# A minibinder against a cupin type-2 domain-containing protein from Actinomycetota

Target sequence: MTASTECTVFKYTQKETGRRKAAHVLCRSDIVFAAVQVVRSGGETNLHSHGKLDGFWFVLRGAARFYTTDDEVLAELSAEEGILIPRGYPYWFESVGSEVLELLQVEASVTQYDTVRGFGEDRTDYTPRTTRDSDVMVLKDEA

Starting minibinder: GEEITIEQLKEILAEYPEAAEFILQYVRKNGTITLEEISDNTAVFRITNPDGSRFKITVEIFDDITIVEVTPDEDNQ

Predicted structure:
Amino acid sequence: MTASTECTVFKYTQKETGRRKAAHVLCRSDIVFAAVQVVRSGGETNLHSHGKLDGFWFVLRGAARFYTTDDEVLAELSAEEGILIPRGYPYWFESVGSEVLELLQVEASVTQYDTVRGFGEDRTDYTPRTTRDSDVMVLKDEA
Amino acid sequence: GEEITIEQLKEILAEYPEAAEFILQYVRKNGTITLEEISDNTAVFRITNPDGSRFKITVEIFDDITIVEVTPDEDNQ
């Protein structure tokens, strides 16, 4: 993917998916990915890290608890609070409280994204992905 | 299921290139892709990688969105 020469205007429109976790994609370029993750009970991630990107998470609604290795707590965040996760840092998170969690996810790659194989080669999983760790991507169709 | 190439996956999803790109993030070197089901608005694929990871992928197409779900098929073997 090459660098974009045009601005992209996007809008977050939450769509009910029935899934425990779903990423509503906002935009992407060769080095940026942004989405809103909608997370319910049972939608937590496995413990993982990314070797070639920094990312941050910013709570739009609800509350999240972020963890690192051995389930040590990194932060408990509510609306308008966020956390930056540097490359190589292991983490996972879950929704807490009674409201659905909506997290703005932004990732910045240190090299251009390799959209064919880059994420798979960049990611380290410290605990296995299981059937309850489904990745759900909601892509807005402009056609 | 029929085994397909990466290029065949891209052709099947030619009108949904972001969905194809997302799916390909789960294919490791020398991984295989199997087409399990295809209809007007749904496609199901399976990915099997040499490292033992396996995924079921469901693509559902609606008027204004496409939903791609990737489910790990790893359990105690």

All structures and outcomes here were predicted by computation, and no binding was measured.

## The binder's fourth strand and second helix

Round 1 changed the binder from L to M at position 24, V to T at 27, E to D at 69 and E to L at 74. E69, on the fourth strand, had formed a salt bridge with target R19 and lain against V136; the others had little or no target contact. With these substitutions, the predicted interaction was essentially unaltered, and the starting design stayed. D69 kept both partners, suggesting that a shorter acid sufficed. Binder T71 lost its contacts with target T131 and S134 at no evident net cost.

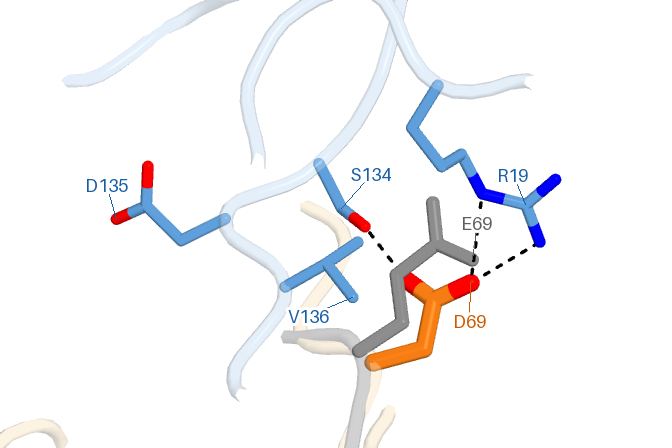
E to D at position 69 near target R19 and V136, with the old side chain gray, the new one orange and target residues blue. Throughout, dashed lines are the polar contacts of just the one model drawn; only those that persist from model to model count as bonds in the text.

Round 2 tried E to D at position 18 and P to D at 72. E18, on the second helix, had rested on target L139, and P72 on target R129 and T130. For this pair, the predicted verdict was unfavorable, and both were dropped. The model could not place the binder with confidence, so any explanation is tentative. Trading a rigid ring for a charged group may have unsettled the strand's end.

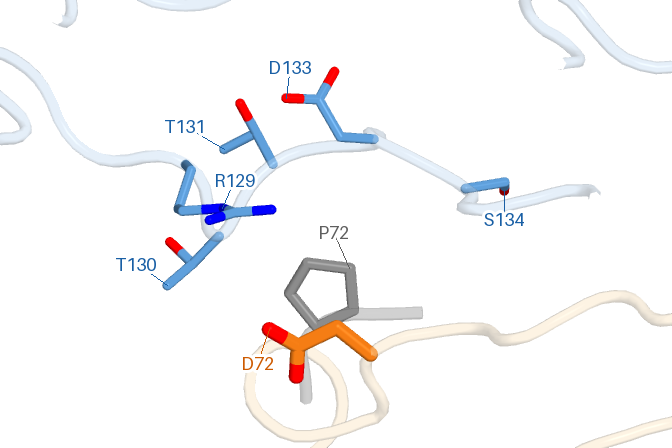
P to D at position 72, beside target R129, T130 and T131.

Round 3 combined Y to K at position 16, F to L at 22, Q to R at 25 and I to Y at 65. Y16 had grazed target D141, and Q25 target F119 and G120. F22 had lain on target M137, and I65 on K15 and V138. The computed call was favorable, making this the best design so far. K16 formed a salt bridge with target D141, while R25 paired with target E107 and E121 and leaned on Y113. L22 reached target L139 as well as M137, and Y65 added a backbone hydrogen bond to D141. Charge pairing and broader nonpolar contact could both have helped, though their shares cannot be separated.

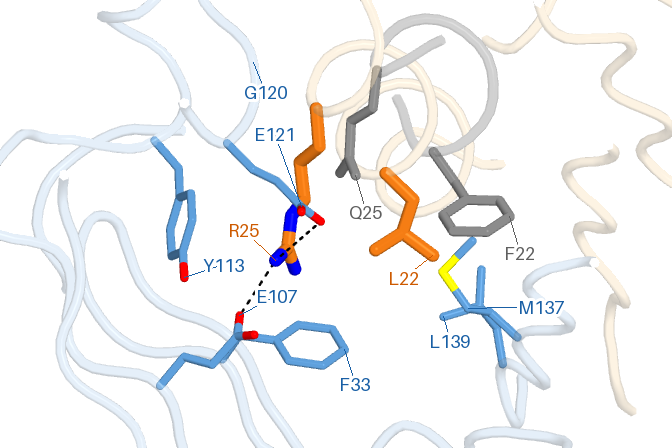
Q to R at position 25 and F to L at 22, with target E107, Y113, E121, M137 and L139.

Round 4 made K to E at position 16, Y to V at 26, F to M at 62 and E to S at 74. K16 had paired with target D141, and Y26 had hydrogen-bonded to target D135 while covering M137. F62 and E74 had only fringe contacts. Once these were introduced, the modelled interaction weakened, and the set was discarded. E16 put an acid beside target D141, and V26, lacking tyrosine's reach and hydroxyl, made no lasting contact. Either could account for the loss.

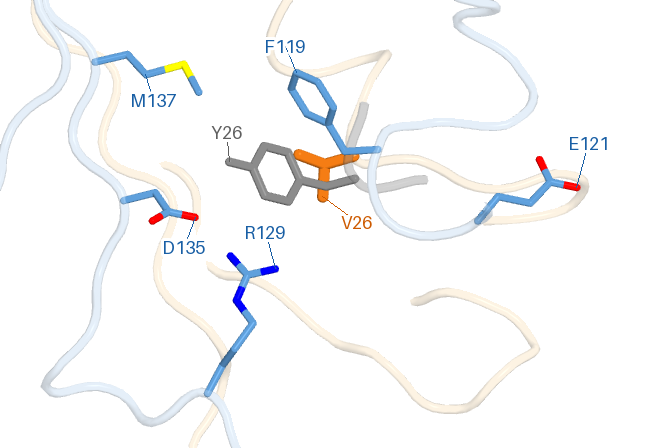
Y to V at position 26, near target D135 and M137.

Round 5 brought L to W at position 22, R to S at 28, F to K at 62 and D to N at 75. L22 had sat on target M137 and L139, while the others touched the target lightly or not at all. The predicted binding verdict was neutral, so none was kept. W22 extended to target V25 and F33. There seemed to be room for a large ring, but the added contact brought no net benefit in this combination.

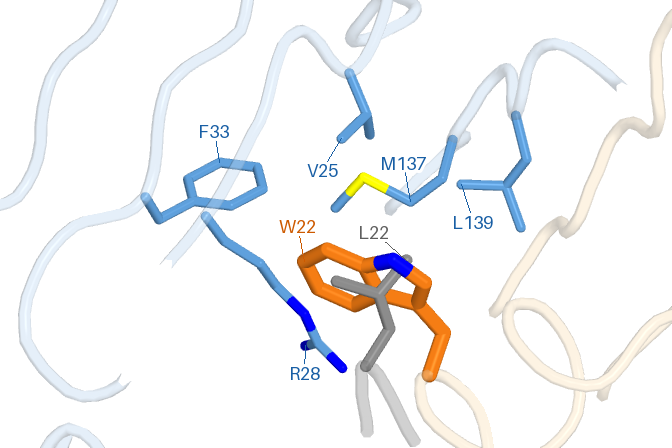
L to W at position 22, among target V25, F33, M137 and L139.

## Along the target's C-terminal strand

Round 6 tried D to E at position 64 and D to G at 75. D64 had a salt bridge with target K15 and a backbone hydrogen bond with D141; D75 had no stable partner. The computed effect on binding was favorable, and both entered the best design so far. E64 kept the backbone bond but lost the salt bridge, G75 stayed clear of the target, and binder I6 came against target R117. These contacts do not readily explain the gain.

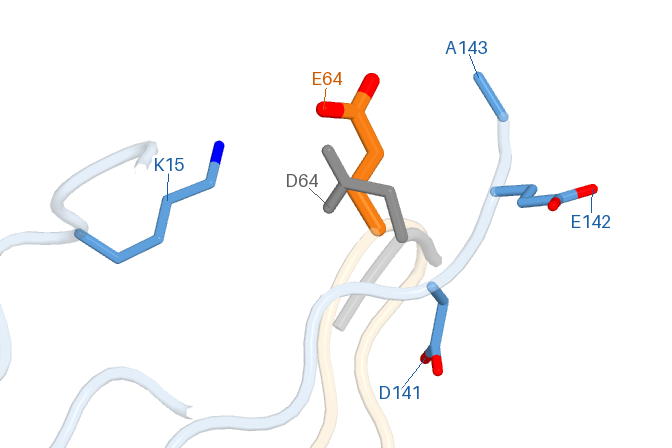
D to E at position 64, with target K15 and D141.

Round 7 made Q to E at position 8, I to V at 57, D to E at 63 and V to I at 68. V68 had paired its backbone with target M137 and rested against that residue. D63 had brushed target D141, and the other two had no regular contact. With these in place, the predicted interaction strengthened, and all four were carried forward. I68 reached target L139 too, although binder I6 and E21 lost packing against target R117 and R28, respectively. The extra methyl group may have filled the nonpolar patch better, but it was not tested alone.

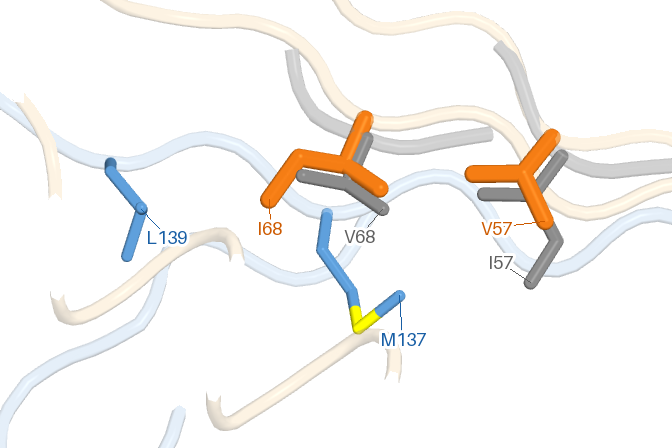
V to I at position 68 and I to V at 57, with target M137 and L139.

Round 8 tested K to F at position 29 and V to H at 70. K29 had no persistent contact, while V70 was hydrogen-bonded, backbone to backbone, with target D135. Here the predicted verdict was unfavorable, and neither was retained. F29 gained contact with target E121 and H70 kept the backbone bond, but binder I68 no longer packed against target M137. A bulkier residue at 70 may have disturbed the neighboring fit.

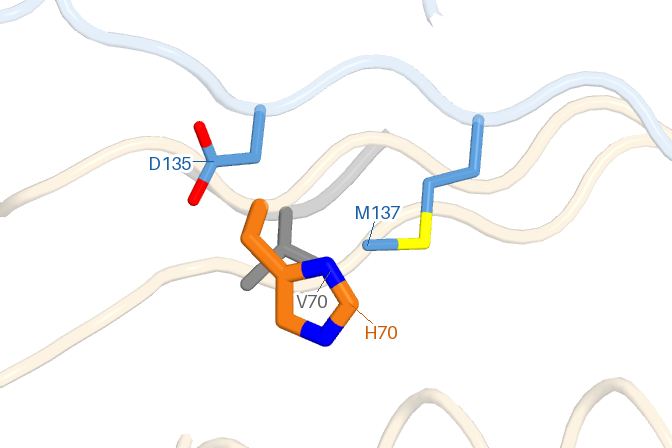
V to H at position 70, beside target D135 and M137.

Round 9 introduced S to E at position 53 and Y to W at 65. S53 had stayed off the target. Y65 had lain along target K15, with hydrogen bonds to it and to D141. The modelled call was favorable, giving a new best design so far. W65 spread over target T13, K15, V138 and K140, and binder T66 gained a backbone hydrogen bond to D141. Since E53 merely approached the like-charged target D125, the tryptophan was the likelier contributor: its broad ring suits valine and the hydrocarbon stems of lysines.

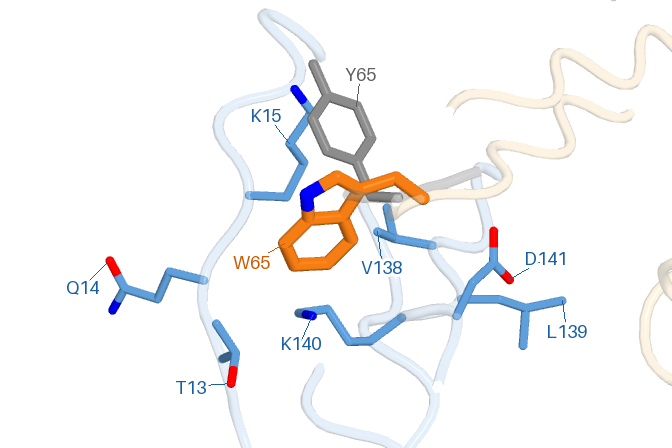
Y to W at position 65, with target T13, K15, V138 and K140.

## The helix face and the middle of the strand

Round 10 combined I to N at position 6, E to D at 18, R to I at 25 and F to Y at 62. E18 had rested on target L139, and R25 had lain on target F33 while bridging E107 and E121. I6 and F62 were peripheral. After these substitutions, the predicted interaction persisted much as before, and they were not adopted. I25 settled on target Y113 and G118, while D18 kept L139 and gained a salt bridge with target R28. The arginine's salt bridges thus seemed replaceable, perhaps offset by these new contacts.

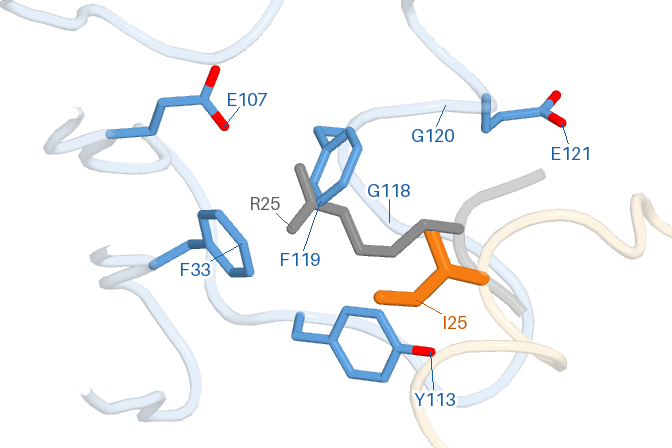
R to I at position 25, near target F33, E107, Y113, G118 and E121.

Round 11 made I to W at position 67 and I to F at 68. I67 had skimmed target K15, V136 and M137, and I68 had backbone and packing contacts with M137. The predicted verdict was strongly unfavorable, and the pair was rejected. W67 touched target K15, T17, R19, V136 and V138, and F68 kept M137, while binder T71 came off target T131. More contact was evidently not enough. The rings may have crowded the paired strands, or cost the strand the support of β-branched residues.

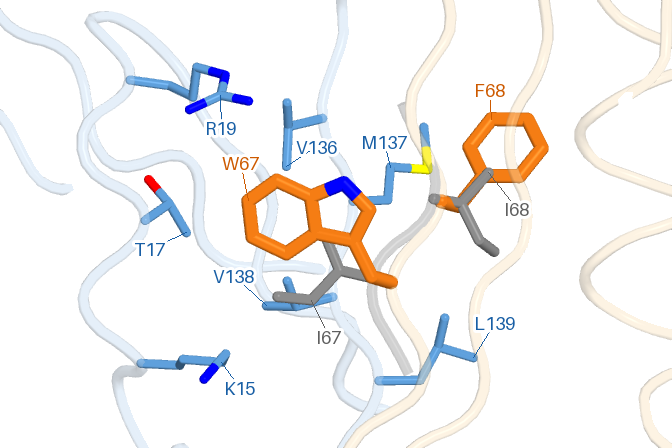
I to W at position 67 and I to F at 68, with target K15, R19, V136, M137 and V138.

Round 12 tried E to K at position 18, E to F at 21, L to F at 24 and P to G at 72. E18 had lain on target L139, E21 had a salt bridge with target R28, and P72 had sat against target R129 and T130. L24 had no consistent contact. The computed call was strongly unfavorable, so none was kept. K18 still reached L139, and F21 lay among target R28, F33 and Y113 without the charge pair. G72 only grazed T130, and binder T71 lost target T131 and S134. Both the lost salt bridge and a looser strand end were plausible causes.

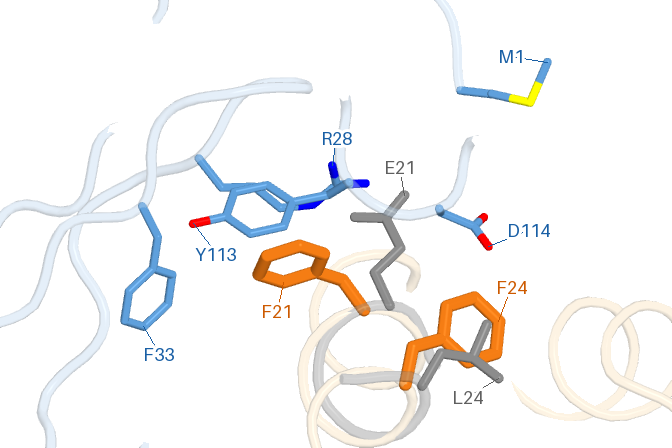
E to F at position 21 and L to F at 24, near target R28, F33 and Y113.

Round 13 brought E to D at position 18, A to I at 19, L to F at 24 and T to Y at 71. E18 and, faintly, A19 had touched target L139, while L24 remained free. T71 had rested on target T131 and hydrogen-bonded to S134. Once these were made, the predicted interaction weakened, and they were set aside. D18 paired with target R28 and F24 met target T115. Y71 lay on S134 without the hydrogen bond, and binder P72 lost target R129. Tyrosine may have been too large for threonine's place.

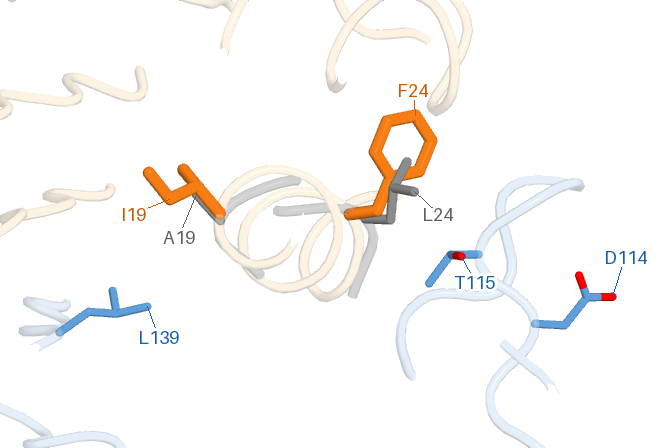
L to F at position 24 and A to I at 19, with target T115 and L139.

Round 14 tested K to Q at position 16 and E to G at 18. K16 had a salt bridge with target D141, and E18 had leaned on target L139. The modelled verdict was neutral, leaving the best design so far unchanged. Both new residues made only glancing contact, while binder I68 regained L139. Neither original side chain appeared essential, which suggests that removing the charge at 16 was easier to accommodate than reversing it in round 4.

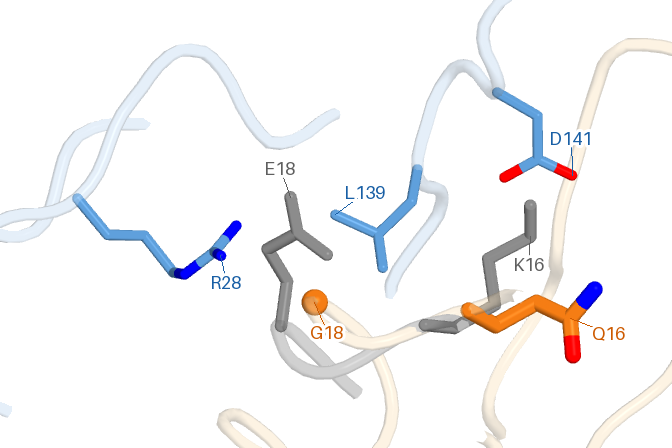
E to G at position 18 and K to Q at 16, near target R28, L139 and D141.

## The two ends of the fourth strand

Round 15 made L to M at position 24, F to L at 55, V to I at 70 and P to R at 72. L24 and F55 had little or no contact. V70 had paired with the backbone of target D135, and P72 had rested on target R129 and T130. The computed effect on binding was unfavorable, and the set was dropped. I70 kept its backbone bond. R72 formed salt bridges with target D125 and D135 but sat close to the like-charged R123, and binder T71 lost target T131. The new charge pairs apparently did not make up for the proline's fit.

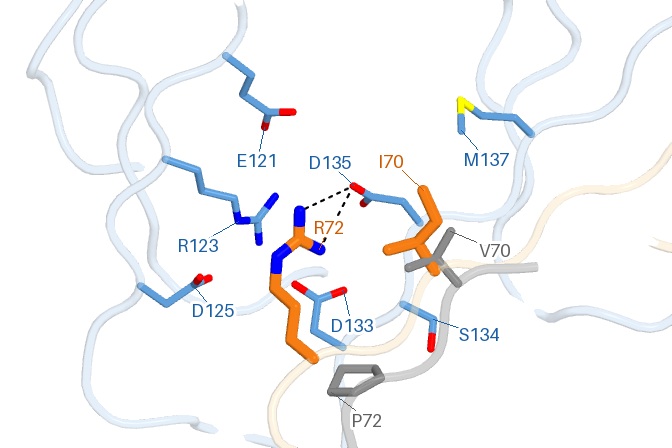
P to R at position 72 and V to I at 70, with target R123, D125 and D135.

Round 16 combined L to F at position 22, R to G at 25, W to Q at 65 and T to S at 71. On the target, L22 had touched R28, M137 and L139; R25 had engaged F33, E107 and E121; W65 had covered T13, K15, V138 and K140; and T71 had held T131 and S134. With these substitutions, the predicted interaction weakened sharply, and none survived. F22 lay on target D135 and M137, G25 made just a backbone bond to G120, Q65 retained only V138, and S71 hardly reached S134. The loss was probably spread over several sites.

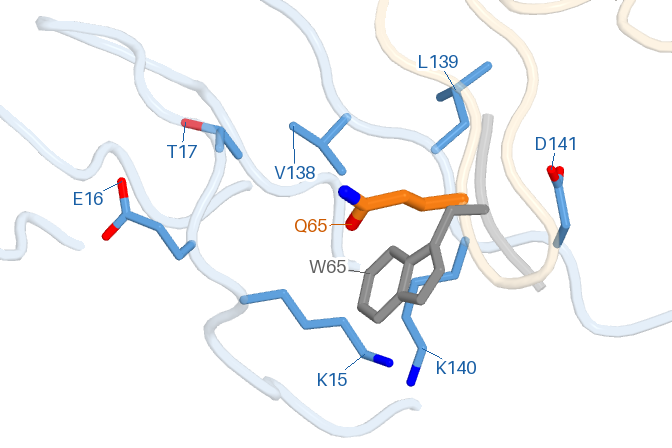
W to Q at position 65, with target K15, V138 and K140.

Round 17 tried W to E at position 65 and T to D at 71. Again, W65 had covered the target's surface around K15 and V138, and T71 had contacted target T131 and S134. The predicted verdict was strongly unfavorable, and both were discarded. E65 formed a salt bridge with K15 and still touched V138 and K140, but its backbone bond to target D141 was gone, as were binder T66's hydrogen bonds there. D71 kept the S134 bond but lost T131. Complementary charge seemed a poor replacement for the ring, although D71 may share responsibility.

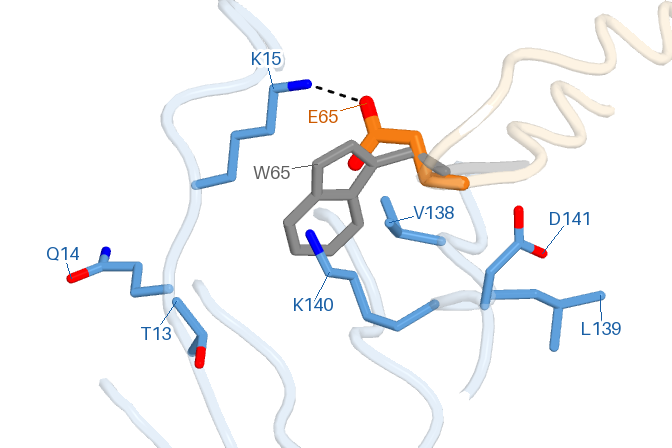
W to E at position 65, with target T13, K15, V138, K140 and D141.

Round 18 made K to F at position 16, E to K at 21, R to L at 28 and P to I at 72. K16 and E21 had salt bridges with target D141 and R28, respectively. Binder R28 had skirted the target's loop around G120, and P72 had lain on target R129 and T130. The modelled call was unfavorable, so these were left out. F16 gave up the salt bridge, K21 put a positive charge beside target R28, and L28 met target G120. I72 kept the proline's partners, though binder T71 lost T131. Repulsion at 21 or lost rigidity at 72 could explain the result.

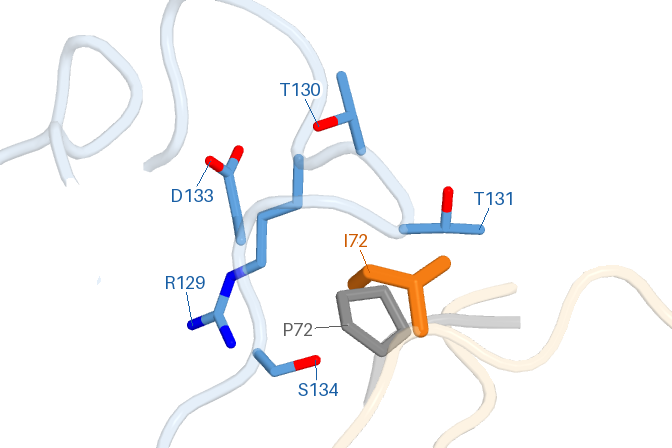
P to I at position 72, beside target R129, T130 and T131.

## What the target wants from a binder

The best design overall came from round 9 and carried the substitutions of rounds 3, 6, 7 and 9. It was predicted to bind far better than the start, with a confidently modelled interface.

Final sequence: GEEITIEELKEILAEKPEAAELILRYVRKNGTITLEEISDNTAVFRITNPDGERFKVTVEIFEEWTIIEVTPDEGNQ

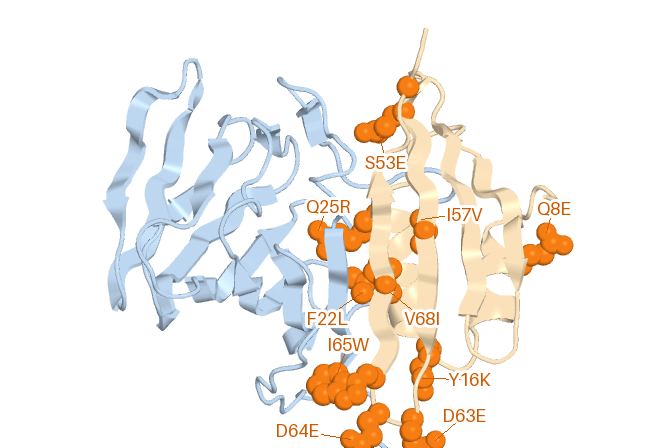
The whole final complex, with the target pale blue, the binder pale orange and side chains that differ from the start as orange spheres.

The predictions favor a binder that lays a strand along target D135 to D141, paired through the backbones of binder positions 64, 66, 68 and 70. They favor a broad aromatic at 65, best tryptophan, over target K15, V138 and K140. The middle of the strand suits compact β-branched residues, with isoleucine at 67 and 68 and valine at 70, plus an acid at 69 facing target R19. At the far end they favor T71 and P72 against the target's R129 to S134 loop. Every round replacing either fared worse, though always alongside other substitutions.

On the helix, the predictions favor a nonpolar residue at 22 over target M137 and L139, tyrosine at 26 reaching target D135, and an acid at 21 facing target R28. Position 25 appears to need a substantial side chain, either arginine for target E107 and E121 or a hydrophobe near Y113. Position 18 seems more forgiving, and lysine at 16 suits target D141 without being essential.

They argue against paired aromatics at 67 and 68, polar replacements at 65, an acid at 16 and a base at 21. Because substitutions always came in groups, these preferences remain inferences, and extra contacts or salt bridges alone did not reliably improve predicted binding.